Engineer: The target is a STAS/SEC14 domain-containing protein from unclassified Candidatus Omnitrophota.

Target sequence: MTFKIIYSDLIEAFEVKTEGNIDAGDFIAMARALLQDPCFLPNSNVLFDHTSLDFNEMSLDDLQKISTFHNNNEENIGGGKSAIVVKRGLLGEWHRLWSKGKKIKTRNKVKVFENYDDAVKWILG

Starting minibinder: SDIEDKLNFLLAAAERALEILEEKGIDDEEIKRKLEELEKEIKELLKKGDKVTEEEVDRVLFKLLKAMSRARKKYKSEEFEGVRLSIVMFFIFN

Folding the sequences together gives this model.
């Protein structure tokens, strides 16, 4: 996996663009780079552009490592908005499963989108 | 509870995967049987209630992730990829 992090004054958020296959090491490296950015503060908003990211190689062990990392860093992450932009066609299954009344339990607010502009509207809203 | 929310999500994902098999006309008895066994296993855990451990949840999560990876690779379906993404995202943030 490769990633690029910028802060965008226009959308008032960090933008993280990712490409390739992801495992736990890649996710954690990306998350650390974001948290260590000189401009990052708790409650910062982030737009994750994962439209070129492949999640299909992630294992249970990867999920456990990522979850542990998130729990250990919850205070530094804070309660900001995390917009996640995915490939077109994947949001329908997300909505079907998420409509079963499941909720996100982290402090930060997470929402999934199929396009960048909708994610920006939500972040600014 | 947290465990119950996870099991309900996994059950919904297993049921959705079975629906995708039917919708796409996929006649694969091995994948279907594995998903039906998982569905039954998750329902039994839900009946067990407060005594269910995180290890028991992780076992069914592992089986479902493996089944979805096989189904996605074999049939190259956006629908199975979407189910797998949903499981990944749910468990990262819960």
């Amino acid at each position: 996996m490769t990633f690029k992090i910028i802060y965008s004054d226009l959308i008032e958020a960090f933008e993280v663009k990712t490409e390739g296959n992801i495992d736990a090491g890649d996710f954690i490296a990306m998350a650390r780079a974001l948290l260590q950015d000189p401009c990052f503060l708790p409650n910062s908003n982030v737009l994750f552009d994962h439209t070129s990211l492949d999640f299909n190689e992630m294992s249970l062990d990867d999920l456990q490592k990522i979850s542990t990392f998130h729990n250990n860093n919850e205070e530094n992450i804070g309660g900001g908005k995390s917009a996640i932009v995915v490939k077109r066609g994947l949001l329908g299954e997300w909505h079907r499963l998420w409509s079963k009344g499941k909720k996100i339990k982290t402090r930060n607010k997470v929402k999934v989108f199929e396009n960048y502009d909708d994610a920006v509207k939500w972040i600014l809203g | 509870s947290d465990i119950e929310d996870k099991l309900n999500f996994l059950l919904a994902a297993a049921e959705r995967a079975l629906e995708i098999l039917e919708e796409k006309g996929i006649d694969d008895e091995e994948i279907k049987r594995k998903l039906e066994e998982l569905e039954k296993e998750i329902k039994e855990l839900l009946k067990k209630g407060d005594k269910v451990t995180e290890e028991e949840v992780d076992r069914v999560l592992f089986k479902l992730l493996k089944a979805m990876s096989r189904a996605r690779k074999k049939y190259k379906s956006e629908e199975f990829e979407g189910v797998r993404l949903s499981i990944v995202m749910f468990f990262i943030f819960n």

Analyst: All structures and binding outcomes here are computed, not measured.

Engineer: Is predicted binding lower or higher after changing the binder's aspartate 5 to tyrosine and arginine 72 to alanine?

Analyst: Lower, so the starting design stays the running best. Asp5 in helix 1 and Arg72 in helix 3 form salt bridges to the target's Lys105 and Asp54, respectively. Neither replacement is charged, but the variant cannot be placed reliably, and neither change can be blamed alone.

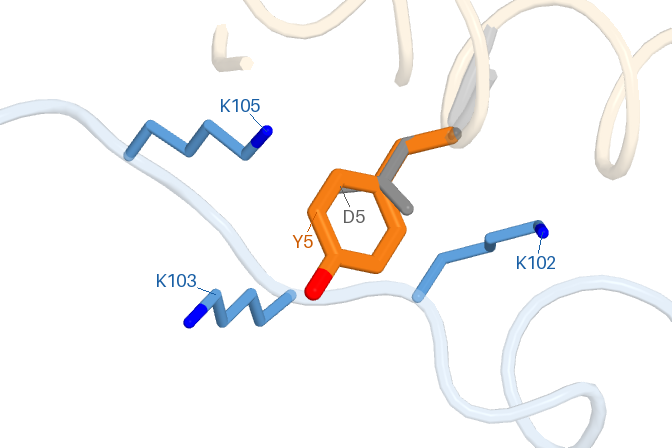
Aspartate 5 to tyrosine, overlaid on the earlier pose near Lys102, Lys103 and Lys105, with the old side chain gray, the new orange and target residues blue. Throughout, dashed lines are the polar contacts of just the one model drawn; the discussion ignores those that don't recur across predictions.

Engineer: How would you tag arginine 72 to methionine: better, worse or tie?

Analyst: A predicted tie, and it is not kept. Methionine still lies against the target's Asn56 but gives up the Asp54 salt bridge, which therefore seems dispensable.

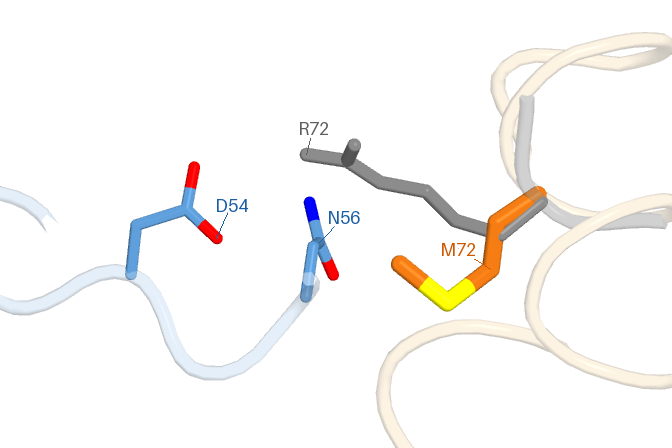
Arginine 72 to methionine, with the target's Asp54 and Asn56.

Engineer: Would leucine 85 to alanine bind less well than the running best?

Analyst: No, it is predicted to bind better, and it carries forward. This helix 4 position keeps touching the target's Phe55 and Leu90 while letting go of Val86, and the binder's Phe90 now reaches the target's Ile104. A smaller side chain may let the helix settle more comfortably.

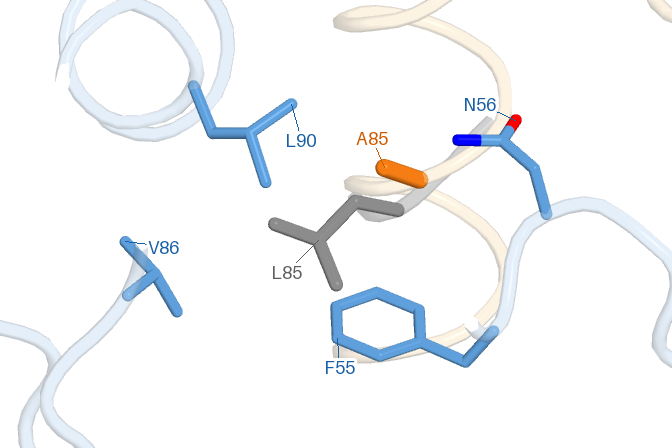
Leucine 85 to alanine, with the target's Phe55, Val86 and Leu90.

Engineer: What do glutamate 81 to isoleucine and arginine 84 to asparagine do together?

Analyst: They impair predicted binding and are dropped. In helix 4, Ile81 loses the salt bridge to the target's Lys87 and only grazes Asn56 and Leu90. The shorter Asn84 hydrogen bonds to the target's Asn56 but misses the Met58 backbone that arginine reaches. Either loss could matter.

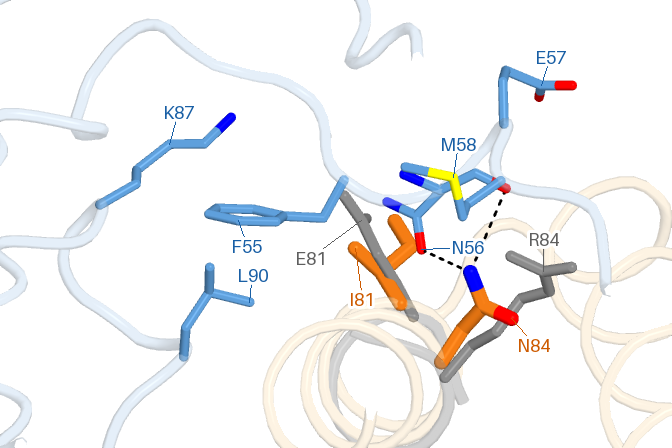
Glutamate 81 to isoleucine and arginine 84 to asparagine, with the target's Asn56, Met58, Lys87 and Leu90.

Engineer: Is binding lower or higher after leucine 61 to tyrosine?

Analyst: Far lower in the prediction, so leucine stays. From helix 3 it rests against the target's Leu60. A bulky, polar-tipped ring may not fit there, though the variant yields no dependable structure to check.

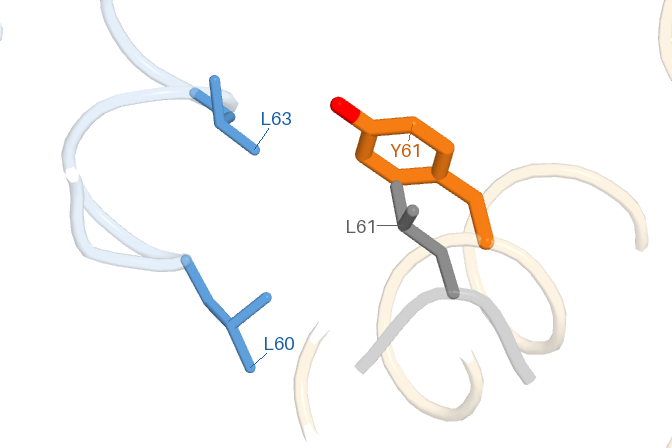
Leucine 61 to tyrosine, with the target's Leu60 and Leu63.

Engineer: Better, worse or tie for arginine 16 to isoleucine?

Analyst: Worse, as modelled, and it is set aside. Isoleucine keeps helix 1 against the target's Arg96 and Leu97 and adds Lys100, but loses the salt bridge to Glu93. New bridges from the binder's Glu19 and Glu23 to the target's Arg96 apparently do not compensate.

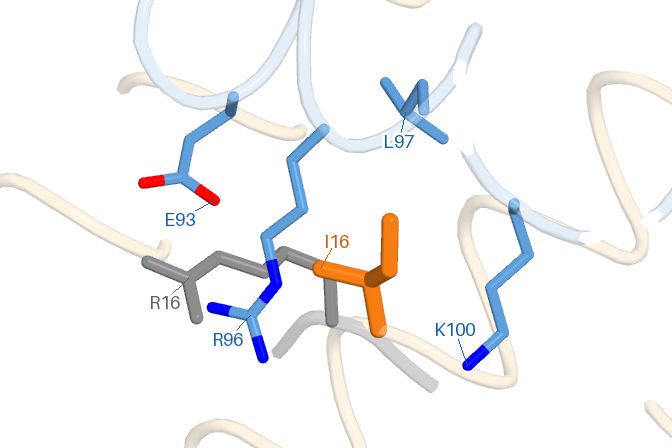
Arginine 16 to isoleucine, with the target's Glu93, Arg96, Leu97 and Lys100.

Engineer: Would aspartate 5 to glutamate bind less well?

Analyst: No, about as well by prediction, so aspartate remains. The longer acid trades contact with the target's Lys102 for Lys105, suggesting some latitude beside this lysine-rich loop.

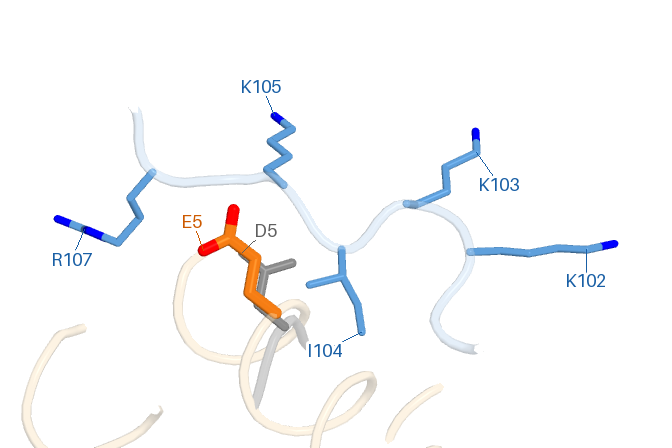
Aspartate 5 to glutamate, with the target's Lys102 and Lys105.

Engineer: Explain what valine 83 to alanine does.

Analyst: It severely impairs predicted binding and is discarded. Valine in helix 4 leans on the target's Glu93, whereas alanine only brushes Glu93 and Leu97. The binder's Asp58 also loses the target's Leu60 and Gln64, so valine's bulk may help seat the whole binder.

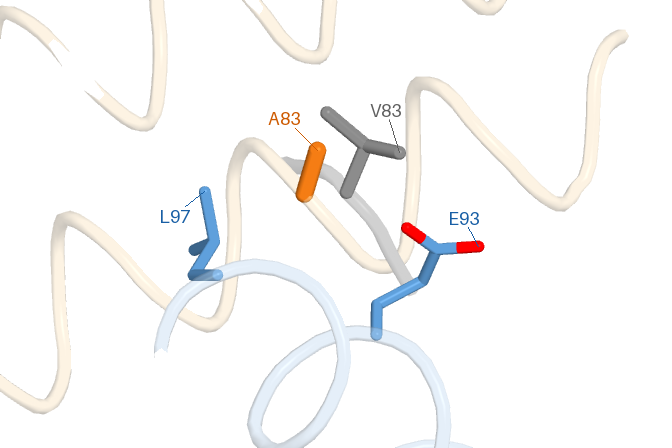
Valine 83 to alanine, with the target's Glu93 and Leu97.

Engineer: Lower or higher after alanine 85 to valine?

Analyst: Predicted binding is far lower, and alanine stays. No trustworthy arrangement emerges. Valine branches close to the backbone, which may crowd the target's Phe55 and Leu90 where alanine fits, and it is also less suited to a helix.

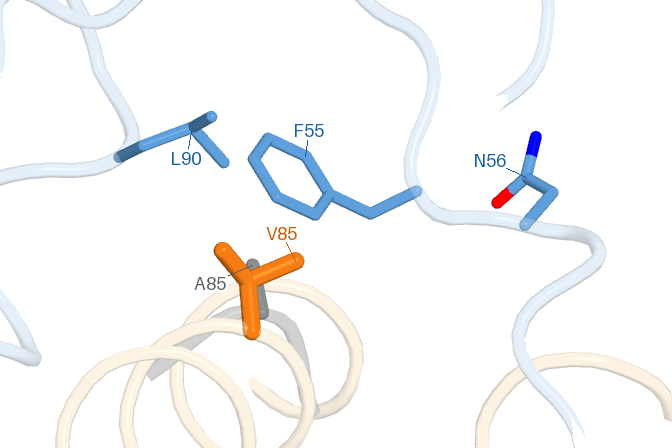
Alanine 85 to valine, with the target's Phe55, Asn56 and Leu90.

Engineer: Which tag goes on phenylalanine 93 to tyrosine?

Analyst: Better, by a large predicted margin, making this the running best. At the end of helix 4, the ring keeps the target's Ile84 and Val110, gains Phe27, Phe48 and His50, and hydrogen bonds to His50. The hydroxyl seems to find a polar partner in an otherwise greasy pocket.

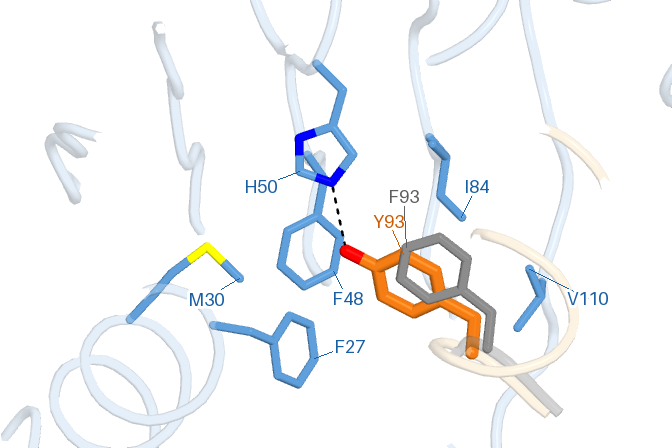
Phenylalanine 93 to tyrosine, with the target's Phe27, Phe48, His50, Ile84 and Val110.

Engineer: Would alanine 85 to serine with asparagine 94 to isoleucine bind less well?

Analyst: No, the pair is expected to bind better, and both carry forward. Ser85 stays small and still meets the target's Phe55 and Leu90. The binder's last residue moves from the target's Ile104 and Thr106 to Trp94, Trp98 and Val110, a hydrophobic patch that plausibly suits isoleucine. The credit cannot be divided between the changes.

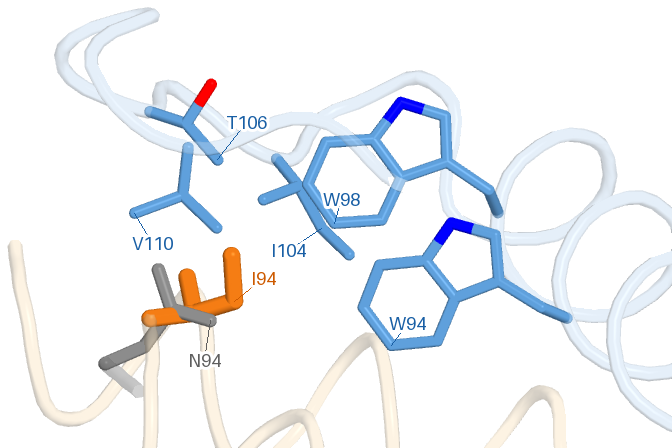
Asparagine 94 to isoleucine, with the target's Trp94, Trp98, Ile104, Thr106 and Val110.

Engineer: What does isoleucine 92 to phenylalanine do?

Analyst: It sharply impairs computed binding and is not kept. Isoleucine in helix 4 nestles among the target's Phe27, Leu63 and Ile66. The ring adds Ile22, Phe55 and Met58 but leaves Leu63, while the binder's Asp58 and Leu61 lose the target's Gln64 and Leu60, respectively. The extra bulk may displace helix 3.

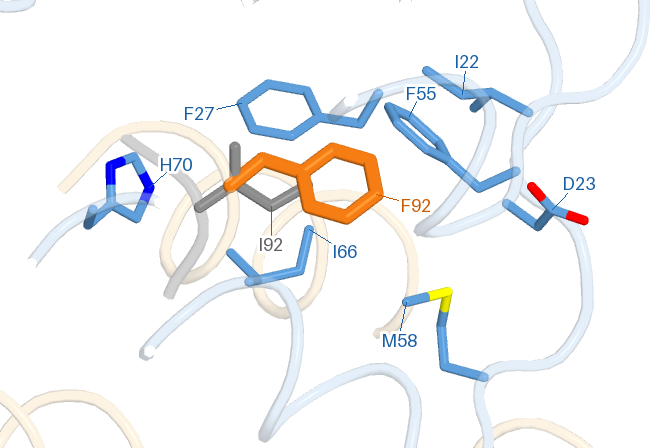
Isoleucine 92 to phenylalanine, with the target's Ile22, Phe27, Phe55, Met58 and Ile66.

Engineer: Is binding lower or higher after serine 85 to valine?

Analyst: Much lower, as predicted, so serine stays. Valine touches the same target residues, Phe55 and Leu90, but the binder's Phe9 and Arg16 lose the target's Ile104 and Lys100, respectively. Branching here may shift the binder enough to loosen helix 1.

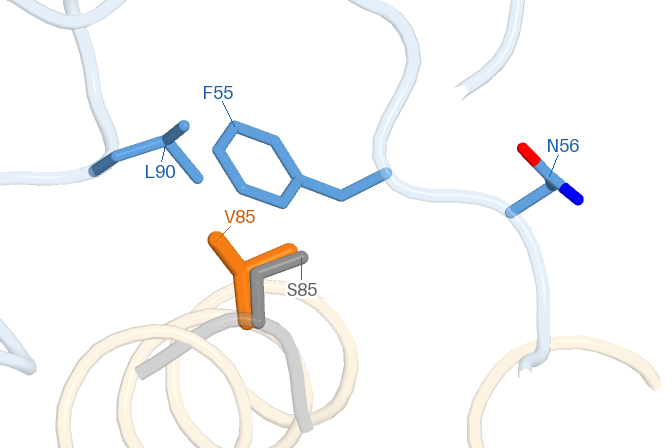
Serine 85 to valine, with the target's Phe55, Asn56 and Leu90.

Engineer: Better, worse or tie for tyrosine 93 to phenylalanine?

Analyst: Far worse in the prediction, and tyrosine is retained. The ring still meets the target's Phe27 and Ile84, but loses Phe48 and His50, hydrogen bond included. Only the hydroxyl differs, which supports its role as an anchor.

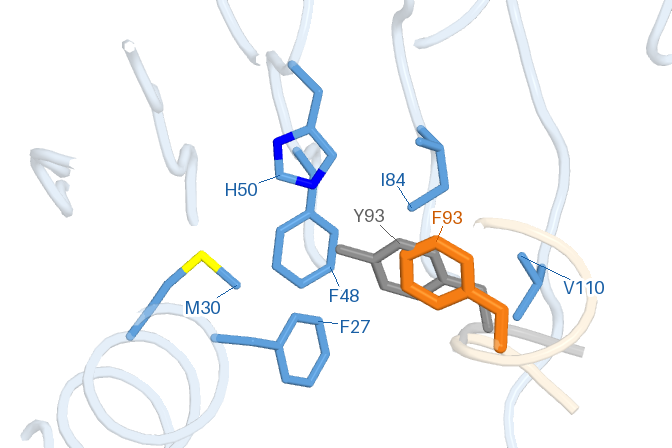
Tyrosine 93 to phenylalanine, with the target's Phe27, Phe48, His50 and Ile84.

Engineer: Would phenylalanine 90 to leucine bind less well than the running best?

Analyst: Yes, less well as modelled, so it is dropped. Leucine in helix 4 keeps the target's Trp94 and Trp98 but falls short of Ile104, and helix 1 loses contacts too. A broad aromatic ring probably covers this patch better.

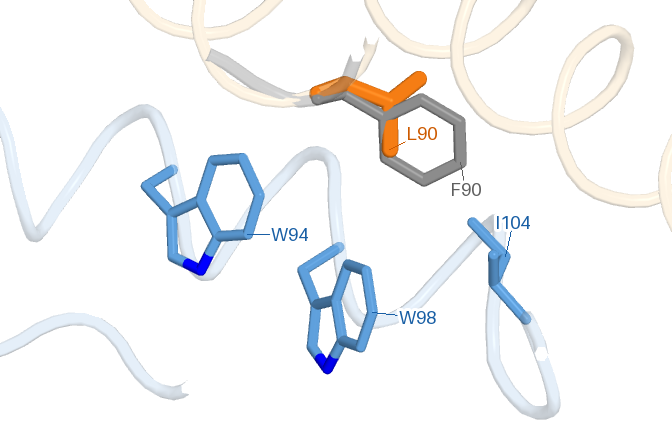
Phenylalanine 90 to leucine, with the target's Trp94, Trp98 and Ile104.

Engineer: Explain the effect of alanine 12 to lysine with serine 85 to lysine.

Analyst: Predicted binding is badly impaired, and neither is kept. In helix 1, Lys12 keeps the target's Leu97 but loses Lys100, perhaps through charge repulsion. Lys85 puts a long, charged side chain beside the target's hydrophobic Phe55 and Leu90. Either or both could be responsible.

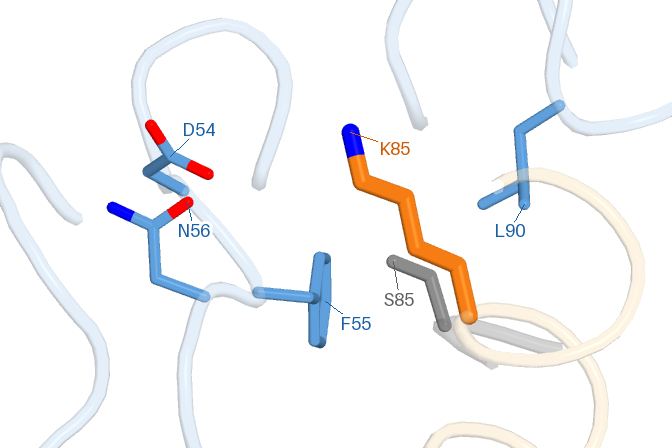
Serine 85 to lysine, with the target's Asp54, Phe55, Asn56 and Leu90.

Engineer: Lower or higher after leucine 65 to histidine?

Analyst: Far lower by prediction, so leucine remains. From helix 3 it only skims the target's Ser59, Leu60 and Leu63. Histidine gains a hydrogen bond to the target's Met58 backbone, while the binder's Asp58 slips off the target's Leu60. These contacts do not explain so large a drop.

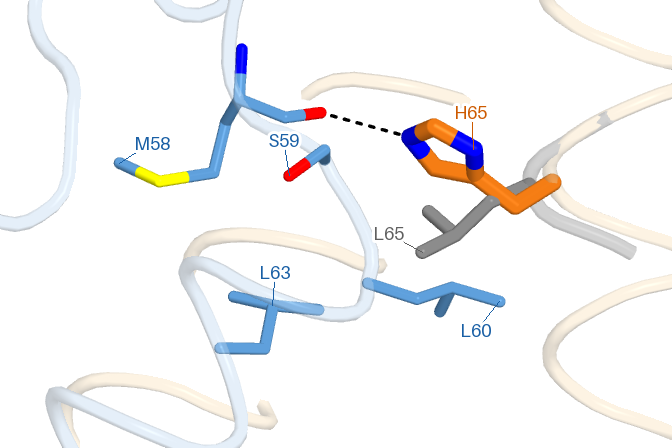
Leucine 65 to histidine, with the target's Met58, Ser59, Leu60 and Leu63.

Engineer: How would you tag glutamate 81 to serine?

Analyst: A computed tie, leaving the running best unchanged. Serine keeps the hydrogen bond to the target's Asn56 and removes a negative charge near Asp54, but the binder's Arg84 loses its bond to the target's Phe55 backbone. These effects may cancel.

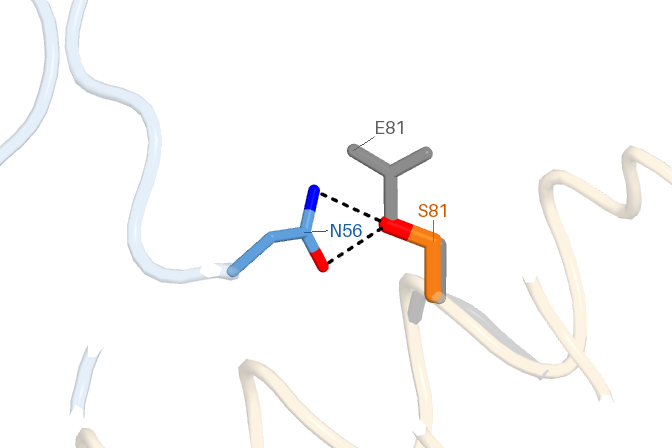
Glutamate 81 to serine, with the target's Asn56.

Engineer: Would aspartate 5 to asparagine bind less well?

Analyst: No, it is expected to bind about as well, and it is not adopted. Asparagine still touches the target's Ile104 and hydrogen bonds to the Lys105 backbone, so the charge appears unnecessary.

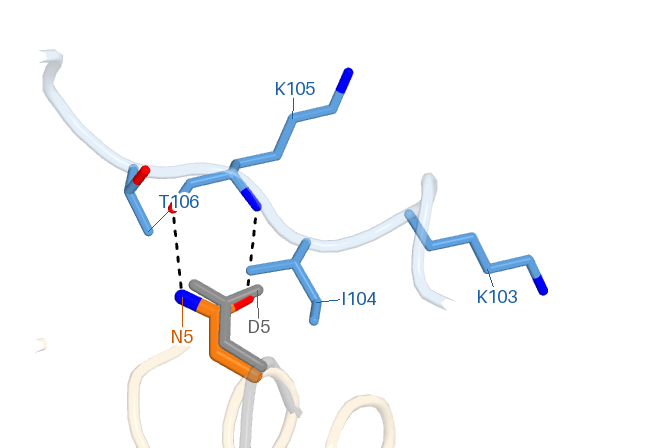
Aspartate 5 to asparagine, with the target's Ile104 and Lys105.

Engineer: Which design comes out best overall?

Analyst: The one carrying Ser85, Tyr93 and Ile94. It has a confidently modelled interface and is predicted to bind far better than the start.

Final sequence: SDIEDKLNFLLAAAERALEILEEKGIDDEEIKRKLEELEKEIKELLKKGDKVTEEEVDRVLFKLLKAMSRARKKYKSEEFEGVRSSIVMFFIYI

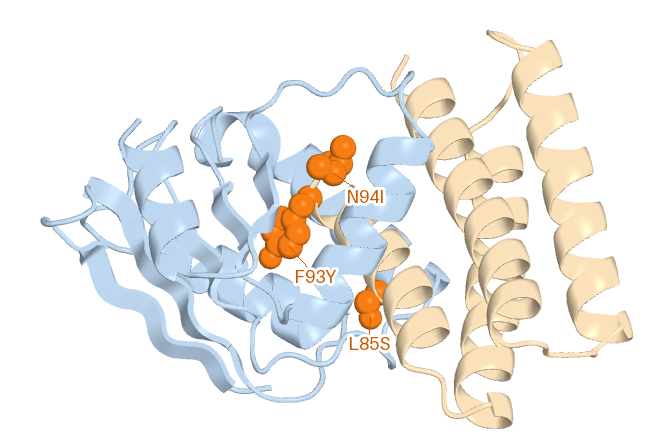
The final complex, with the target pale blue, the binder pale orange and side chains that differ from the start as orange spheres.

Engineer: What does this target want from a binder?

Analyst: The predictions favor a closely fitted helix 4. They call for tyrosine at binder position 93, hydrogen bonding to the target's His50, an aromatic ring at 90 against the target's Trp94 and Trp98, isoleucine at 92 and valine at 83. Position 85 does best with small alanine or serine. Isoleucine at 94 appears to suit the tryptophan patch, though that evidence comes from a paired change.

On the flanks, they favor the binder's Arg16 pairing with the target's Glu93, and leucines at binder positions 61 and 65. Positions 5, 72 and 81 can give up their charges for asparagine, methionine and serine, respectively. The predictions argue against valine at 85, larger rings replacing the aliphatic residues at 61, 65 and 92, and trimming the side chains at 83, 90 or 93.